Designing an antibody Fv against a bacterial nuclease

The target was a nuclease from a Gammaproteobacteria bacterium: MLAKSIYKIEAVKNIYSGDDLILLLDLGHDGLYRLTRCRLVGVDAPSTFNNDNEEAINLKNFVSKALNSSSDAYVEVSSYLNNSWLVTLYTKDKETQAYISLNQVLINNGYVFNKRPR

The starting Fv, numbered sequentially along each chain (H: heavy, L: light, target residues unprefixed), was: VH: QVQLVQSGGEVKKPGASVKVSCKASGYDIEFYYLSWVRQAPGQGLEWMGWIYPGLRKTNYEQKFQGRVTMTTDTSTGTAYMELRSLTSDDTAVYYCARSLYGSNPGGDIGGMDVWGQGTTVTVSS VL: DIQLTQSPDSLAVSLGERATINCKSSQSLYDSTFGKDALAWYQQKPGQPPKLLIYWASTRYSGVPDRFSGSGSGTDFTLTISSLQAEDVAVYYCQQDYSNPWTFGGGTKVDIK

Modelled complex:
Amino acid sequence: MLAKSIYKIEAVKNIYSGDDLILLLDLGHDGLYRLTRCRLVGVDAPSTFNNDNEEAINLKNFVSKALNSSSDAYVEVSSYLNNSWLVTLYTKDKETQAYISLNQVLINNGYVFNKRPR
Amino acid sequence: QVQLVQSGGEVKKPGASVKVSCKASGYDIEFYYLSWVRQAPGQGLEWMGWIYPGLRKTNYEQKFQGRVTMTTDTSTGTAYMELRSLTSDDTAVYYCARSLYGSNPGGDIGGMDVWGQGTTVTVSS
Amino acid sequence: DIQLTQSPDSLAVSLGERATINCKSSQSLYDSTFGKDALAWYQQKPGQPPKLLIYWASTRYSGVPDRFSGSGSGTDFTLTISSLQAEDVAVYYCQQDYSNPWTFGGGTKVDIK
Repeated sequence: MLAKSIYKIEAVKNIYSGDDLILLLDLGHDGLYRLTRCRLVGVDAPSTFNNDNEEAINLKNFVSKALNSSSDAYVEVSSYLNNSWLVTLYTKDKETQAYISLNQVLINNGYVFNKRPR
Repeated sequence: QVQLVQSGGEVKKPGASVKVSCKASGYDIEFYYLSWVRQAPGQGLEWMGWIYPGLRKTNYEQKFQGRVTMTTDTSTGTAYMELRSLTSDDTAVYYCARSLYGSNPGGDIGGMDVWGQGTTVTVSS
Repeated sequence: DIQLTQSPDSLAVSLGERATINCKSSQSLYDSTFGKDALAWYQQKPGQPPKLLIYWASTRYSGVPDRFSGSGSGTDFTLTISSLQAEDVAVYYCQQDYSNPWTFGGGTKVDIK
């Protein structure tokens, strides 16, 4: 359980897969940033490692485009694990100005550990 | 300005196919569901399926499985719905409609908020 | 599949009076992830595409007049027009996007008495 853990995304450093990223997070102390490996909570993305990669690469590119085309993005941290943080990614939709959970978009489209109808 | 502009009406014979286009402008189609909804004369709205272009996902209502194909050309922002093996029961106005579906602390958006003008398909012998 | 049953099929209401349209779902539309019911309402006038009025059961879409309100939860939903105007003559549809396949109610025609 975490009391508060919302951080603005300053930069995207790497995207390894649809649910595995390295982000530069603004820790809110005026010039304090953390390079953080983030995993998307609730999301099970296919690996980009092996030969049936077209869906995995498309998903990685989708996440990249979503982050790069958003003027404002942040994470909400669910767990601080040793080598990665479990997070929810929020991007701002340009037209509606609403923040959209990228995790939920992926979940709704079947990228889950245990598939559920949506 | 967000809009969906559909191709013109068509008259088809039974057994033929129809392919209706839906040109999106003012937004990026890769981040929205696009549904196809039809309405037979004097009847209610019937959901046919959706496509989520950015993830290359589709979901078709079972009635149309095997007869419908929904695709997009993301370079032009155009969606297509092809319905095969037409019968007189397929005579309807066909709409494309977008929706955004997501959870966020700053605003919840749902529903099909932008609709195309409709494309009348008439199937007659 | 989720079936949506609207009642009544048609309704005649005097100008300035309240119109009430019901939508009953064959199963709960409550989405625990969003904490809201995945139910929308649309207005359709002859020769026009539908227009979104209400989503998440009770949230008014941008530009929709205050006289339109949505209520209900779980399986029972209501669209209310608090003071019917002449331009409100239309067919009204409920729709769920809780689960695939997405489905519409059968529609309710609203006329001036």

Nothing was assayed; every structure and every effect on binding was predicted by a model.

Round 1 introduced H:S103N and H:P105S in CDR-H3. The serine had grazed Y90 and S101, and the proline had made no steady contact. The pair's effect on binding: probable improvement, making this the template, or running best. H:N103 packed on target N108, and H:S105 hydrogen-bonded to it. H:Y32 reached D93, H:R56 paired with E54 and H:D108 met A98, while L:Y98 lost its bond to R118. Both new side chains suited a polar helix surface, but neither could be credited alone.

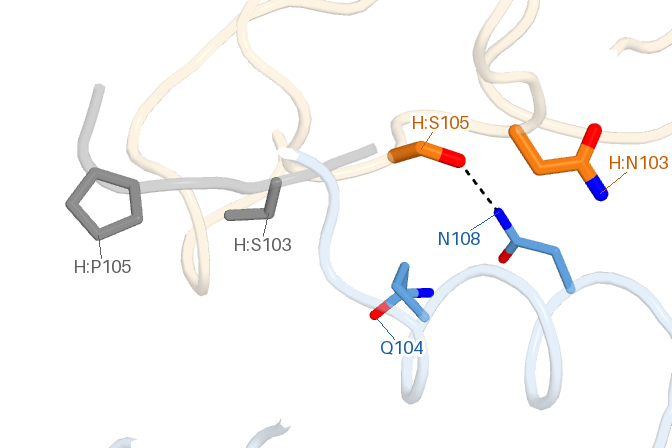
H:S103N and H:P105S near Q104 and N108, with the old binder overlaid on the new pose, old side chains gray, new ones orange and target residues blue. Only one of the repeated predictions is pictured each time, with dashes for its possible hydrogen bonds; the text counts only contacts that most of the models share.

Round 2 tried H:D108N in CDR-H3, where the aspartate had packed on A98 and hydrogen-bonded to the Y99 backbone. The substitution reduced predicted affinity and was dropped. The asparagine only brushed target N108, the pose shifted, and contacts with D93, E95 and I100 were lost. The carboxylate, a strong hydrogen-bond acceptor, probably helped hold the loop against the target's strand.

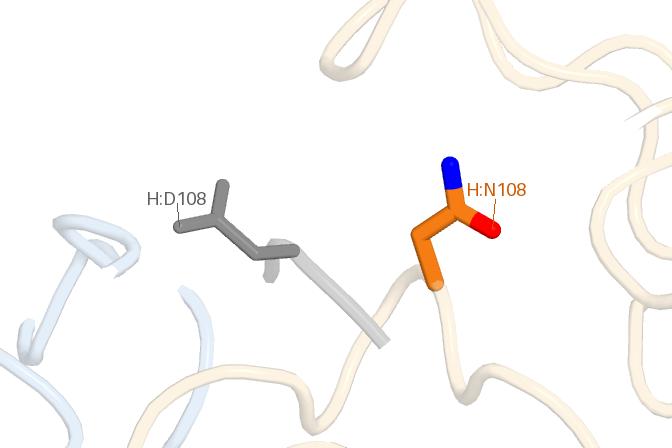
H:D108N, with the old binder overlaid on the new pose.

Round 3 combined H:F31M in CDR-H1 with H:R56Y in CDR-H2. The phenylalanine had rested on F62, K65 and A66; the arginine had engaged E54 and N58. Together they greatly weakened predicted binding and were discarded. No reliable pose emerged. Losing either the ring or the salt bridge might have loosened the grip on this helix.

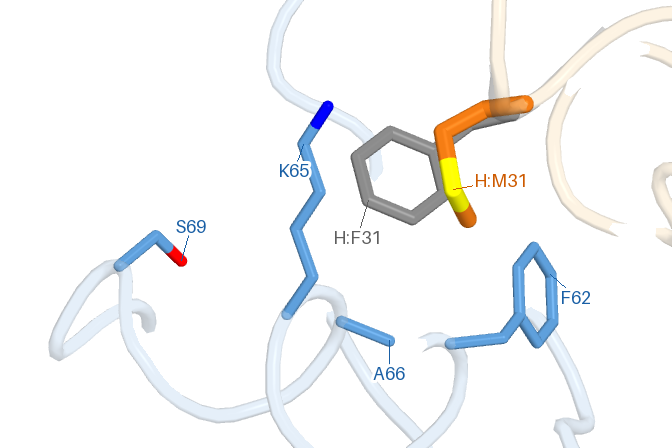
H:F31M beside F62, K65, A66 and S69.

Round 4 made H:Y101Q in CDR-H3, replacing a tyrosine that lay against I100 and V105 and bonded to the S101 backbone. H:Y101Q against the target: probable improvement, and the new template. The glutamine kept only the I100 contact, so the contacts did not explain the gain.

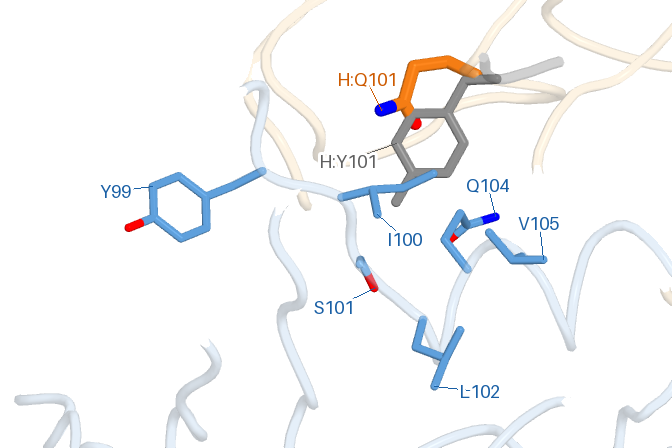
H:Y101Q among I100, S101, Q104 and V105.

Round 5 paired H:F31S with H:R98H. The ring had covered F62, K65 and A66, and the arginine, at the base of CDR-H3, had formed a salt bridge with E95. The substitutions sharply reduced predicted affinity and were not kept. The model could not place the binder with confidence. Serine offers little hydrophobic surface and histidine is shorter than arginine and mostly uncharged, so either could have been responsible.

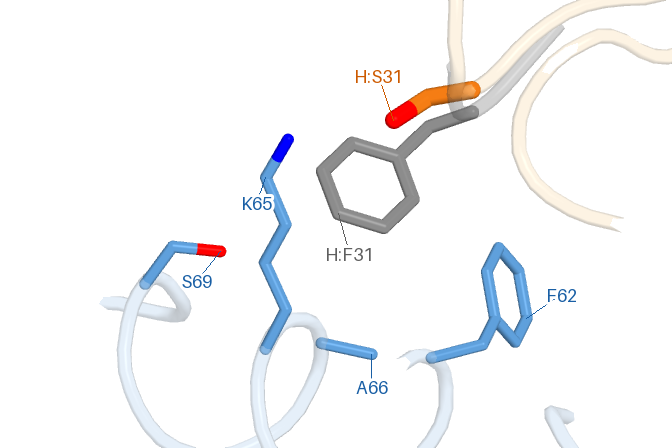
H:F31S beside F62, K65, A66 and S69.

Round 6 brought H:Y27F in CDR-H1 and L:P101V in CDR-L3. The tyrosine had leaned on E95; the proline had no lasting contact. The pair strengthened predicted binding and became the template. H:F27 still lay on E95, and L:V101 remained off the target. H:G106 gained a backbone bond with S101, while H:Y32 lost its bond to E95. A subtle loop adjustment was plausible, though its source was unclear.

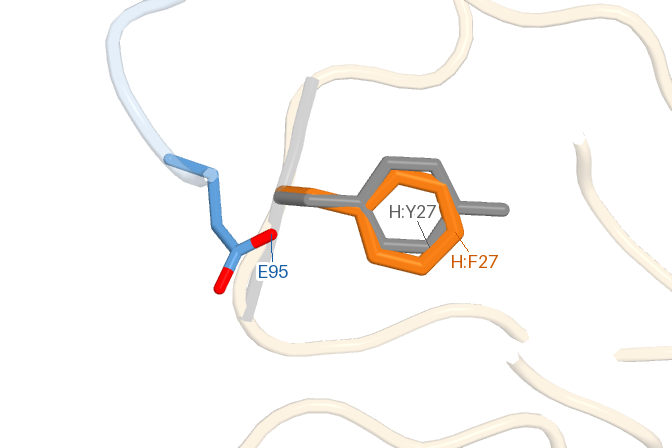
H:Y27F next to E95.

Round 7 tested H:F27L with H:L100G in CDR-H3. These residues had packed on E95 and on D93 and I100, respectively. Their effect on binding: probable severe impairment, so the template stood. Neither replacement held a contact, and the pose moved, giving up packing on L59 and A98 too. This patch apparently needed bulk at one or both positions.

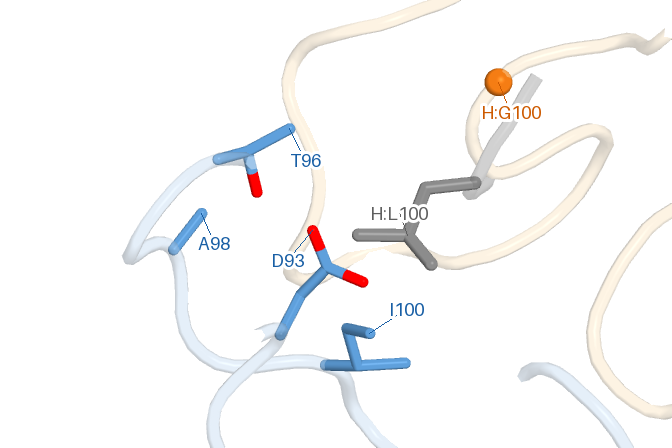
H:L100G near D93, T96, A98 and I100.

Round 8 combined H:N103S and H:D108N. The asparagine had packed on and bonded to target N108, and the aspartate had held A98 and Y99. The substitutions lowered predicted affinity and were set aside. H:S103 made no steady contact, H:N108 moved onto Q104, and packing on D93 and E95 vanished. Given round 2, losing the aspartate could have accounted for the decline.

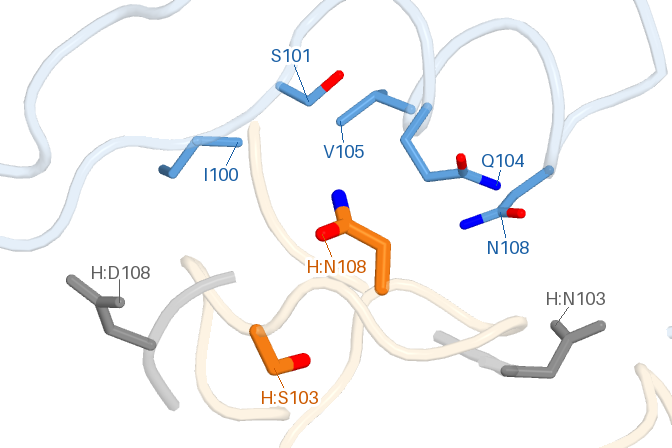
H:D108N and H:N103S near I100, Q104 and target N108, with the old binder overlaid on the new pose.

Round 9 introduced H:Y32K in CDR-H1 and H:G107S in CDR-H3. The tyrosine had packed on and hydrogen-bonded to D93; the glycine had skimmed Y99 and I100. The pair left predicted binding essentially unchanged and was not adopted. H:K32 formed salt bridges with D93 and E95, H:S107 packed on I100, and H:Y33 bonded to target N108. However, contacts with K65, N58 and L59 were lost, perhaps cancelling the gains.

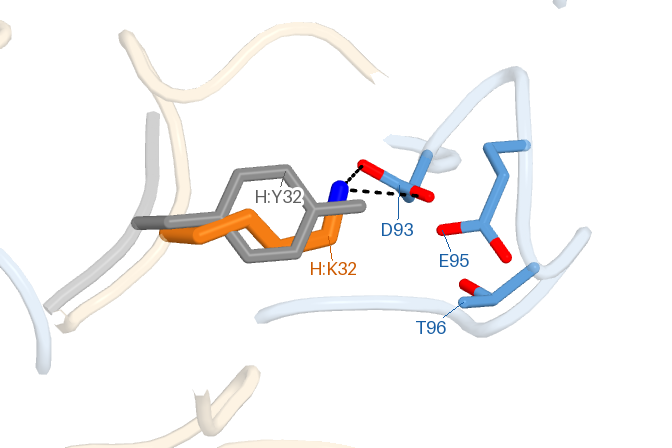
H:Y32K near D93, E95 and T96.

Round 10 joined H:N103S to L:N100S in CDR-L3. The two asparagines had touched target N108 and R118, respectively. Their effect on binding: probable wash, with the template retained. H:S103 only grazed Y99, L:S100 left the target, and some contacts with L59, Y99 and S101 faded. Neither asparagine seemed essential, which pointed further toward H:D108N as the problem in round 8.

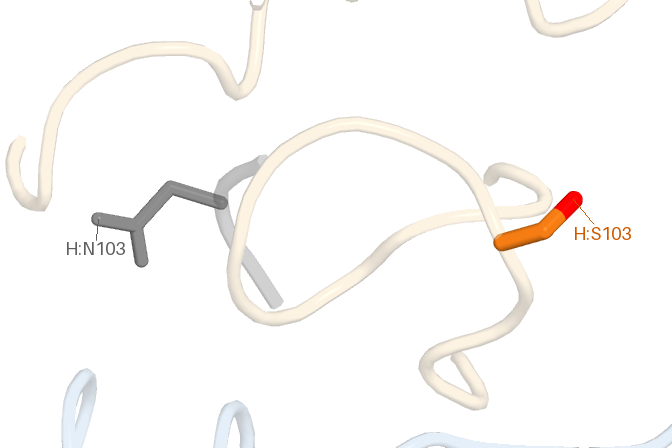
H:N103S, with the old binder overlaid on the new pose.

Round 11 made L:F34Y in CDR-L1, where the ring had rested on Q104. The substitution was about neutral for predicted affinity and was not carried forward. Tyrosine kept the packing and added a hydrogen bond to Q104, which may merely have replaced bonds to water.

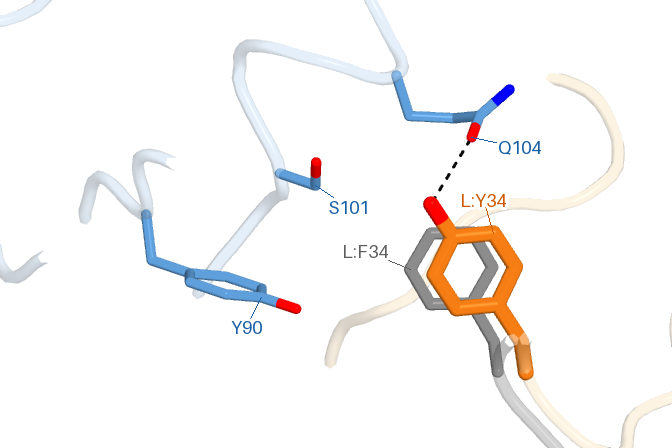
L:F34Y near Y90, S101 and Q104.

Round 12 tried H:D108L, removing the aspartate that lay along A98 and Y99. H:D108L weakened predicted binding and was dropped. Leucine found no stable contact, and the pose shifted. Packing on D93 and E95 was lost, and although H:Y32 bonded to E95, H:D113 came near that like charge. As with asparagine, the missing carboxylate was the likely cause.

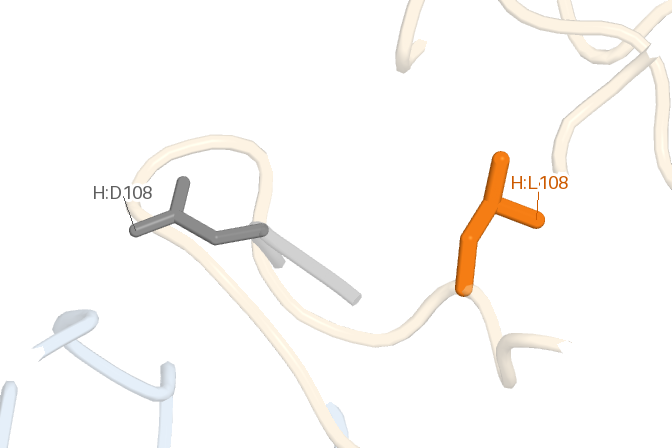
H:D108L, with the old binder overlaid on the new pose.

Round 13 combined H:F31Y and H:D108V, altering the ring on F62, K65 and A66 and the aspartate on A98 and Y99. Their effect on binding: probable severe impairment, and neither was kept. No trustworthy pose was found. The aspartate's loss probably contributed, but the drop exceeded those of rounds 2 and 12, so the added hydroxyl or the branched valine may have cost more.

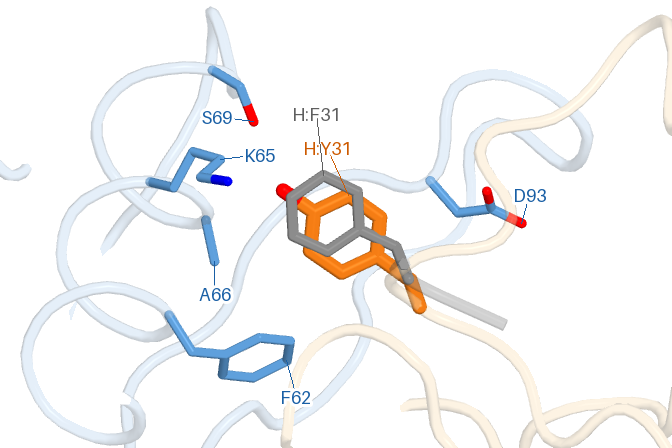
H:F31Y near F62, K65, A66 and D93.

Round 14 paired H:R98S with H:N103Y. The arginine had bridged to E95, and the asparagine had sat against target N108. The substitutions greatly reduced predicted affinity and were discarded. H:S98 lost the target, while H:Y103 bonded to Y74 and packed on Y90 and Y99 in a shifted pose. H:Y32 traded its D93 bond for one to T96, and packing on E95 disappeared. The lost charge, the bulky ring or both may have displaced the binder.

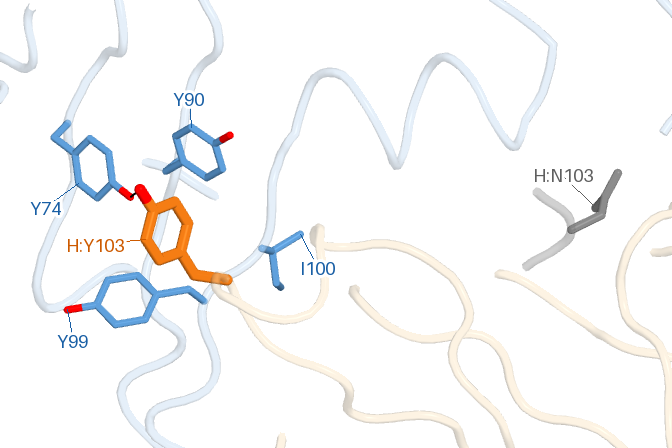
H:N103Y among Y74, Y90, Y99 and I100.

Round 15 tested H:Y33D in CDR-H1 with H:W50F in CDR-H2. The tyrosine had hydrogen-bonded to N109, and the tryptophan had lightly touched target N108 and N109. The pair weakened predicted binding, and the template stayed. Neither smaller residue kept a contact. H:Q101 reached both asparagines, but CDR-H3 lost backbone bonds with Y99 and S101, suggesting that one or both large rings had supported the loop.

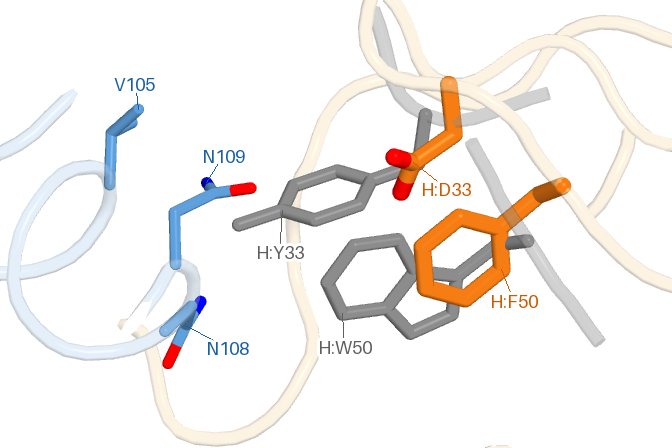
H:Y33D and H:W50F near V105, N108 and N109.

The best design was the round 6 template, carrying H:Y27F, H:Y101Q, H:S103N, H:P105S and L:P101V. It had a confidently modelled interface and was predicted to bind far better than the start: VH: QVQLVQSGGEVKKPGASVKVSCKASGFDIEFYYLSWVRQAPGQGLEWMGWIYPGLRKTNYEQKFQGRVTMTTDTSTGTAYMELRSLTSDDTAVYYCARSLQGNNSGGDIGGMDVWGQGTTVTVSS VL: DIQLTQSPDSLAVSLGERATINCKSSQSLYDSTFGKDALAWYQQKPGQPPKLLIYWASTRYSGVPDRFSGSGSGTDFTLTISSLQAEDVAVYYCQQDYSNVWTFGGGTKVDIK

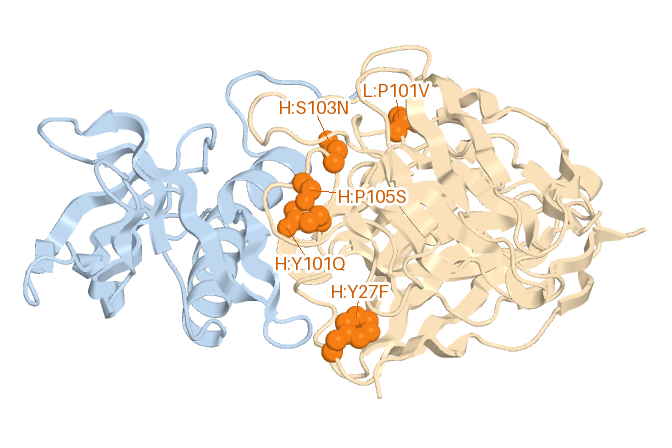
The final complex, with the target pale blue, the binder pale orange and the changed side chains as orange spheres.

The predictions favored a binder that gripped both the target's helices and its neighbouring strand, mainly through the heavy chain. On the helices, H:F31, H:Y52 and H:L55 supplied hydrophobic side chains around F62, H:Y33 bonded to N109, acidic H:D28 and H:E30 faced K65, and basic H:R56 and H:K57 faced E54 and E55. Along the strand and adjoining loop, the predictions favored aspartate at H:108 against Y99, glutamine over tyrosine at H:101, hydrophobic bulk at H:27 and H:100, and arginine at H:98 opposite E95.

The clearest thing to avoid was replacing H:D108. Every design that changed H:F31 or H:R98 also fared much worse in prediction, though always with a second substitution. Extra polar contacts from H:32 or L:34 brought no predicted gain, and every variant with a reported shift in pose was disfavored.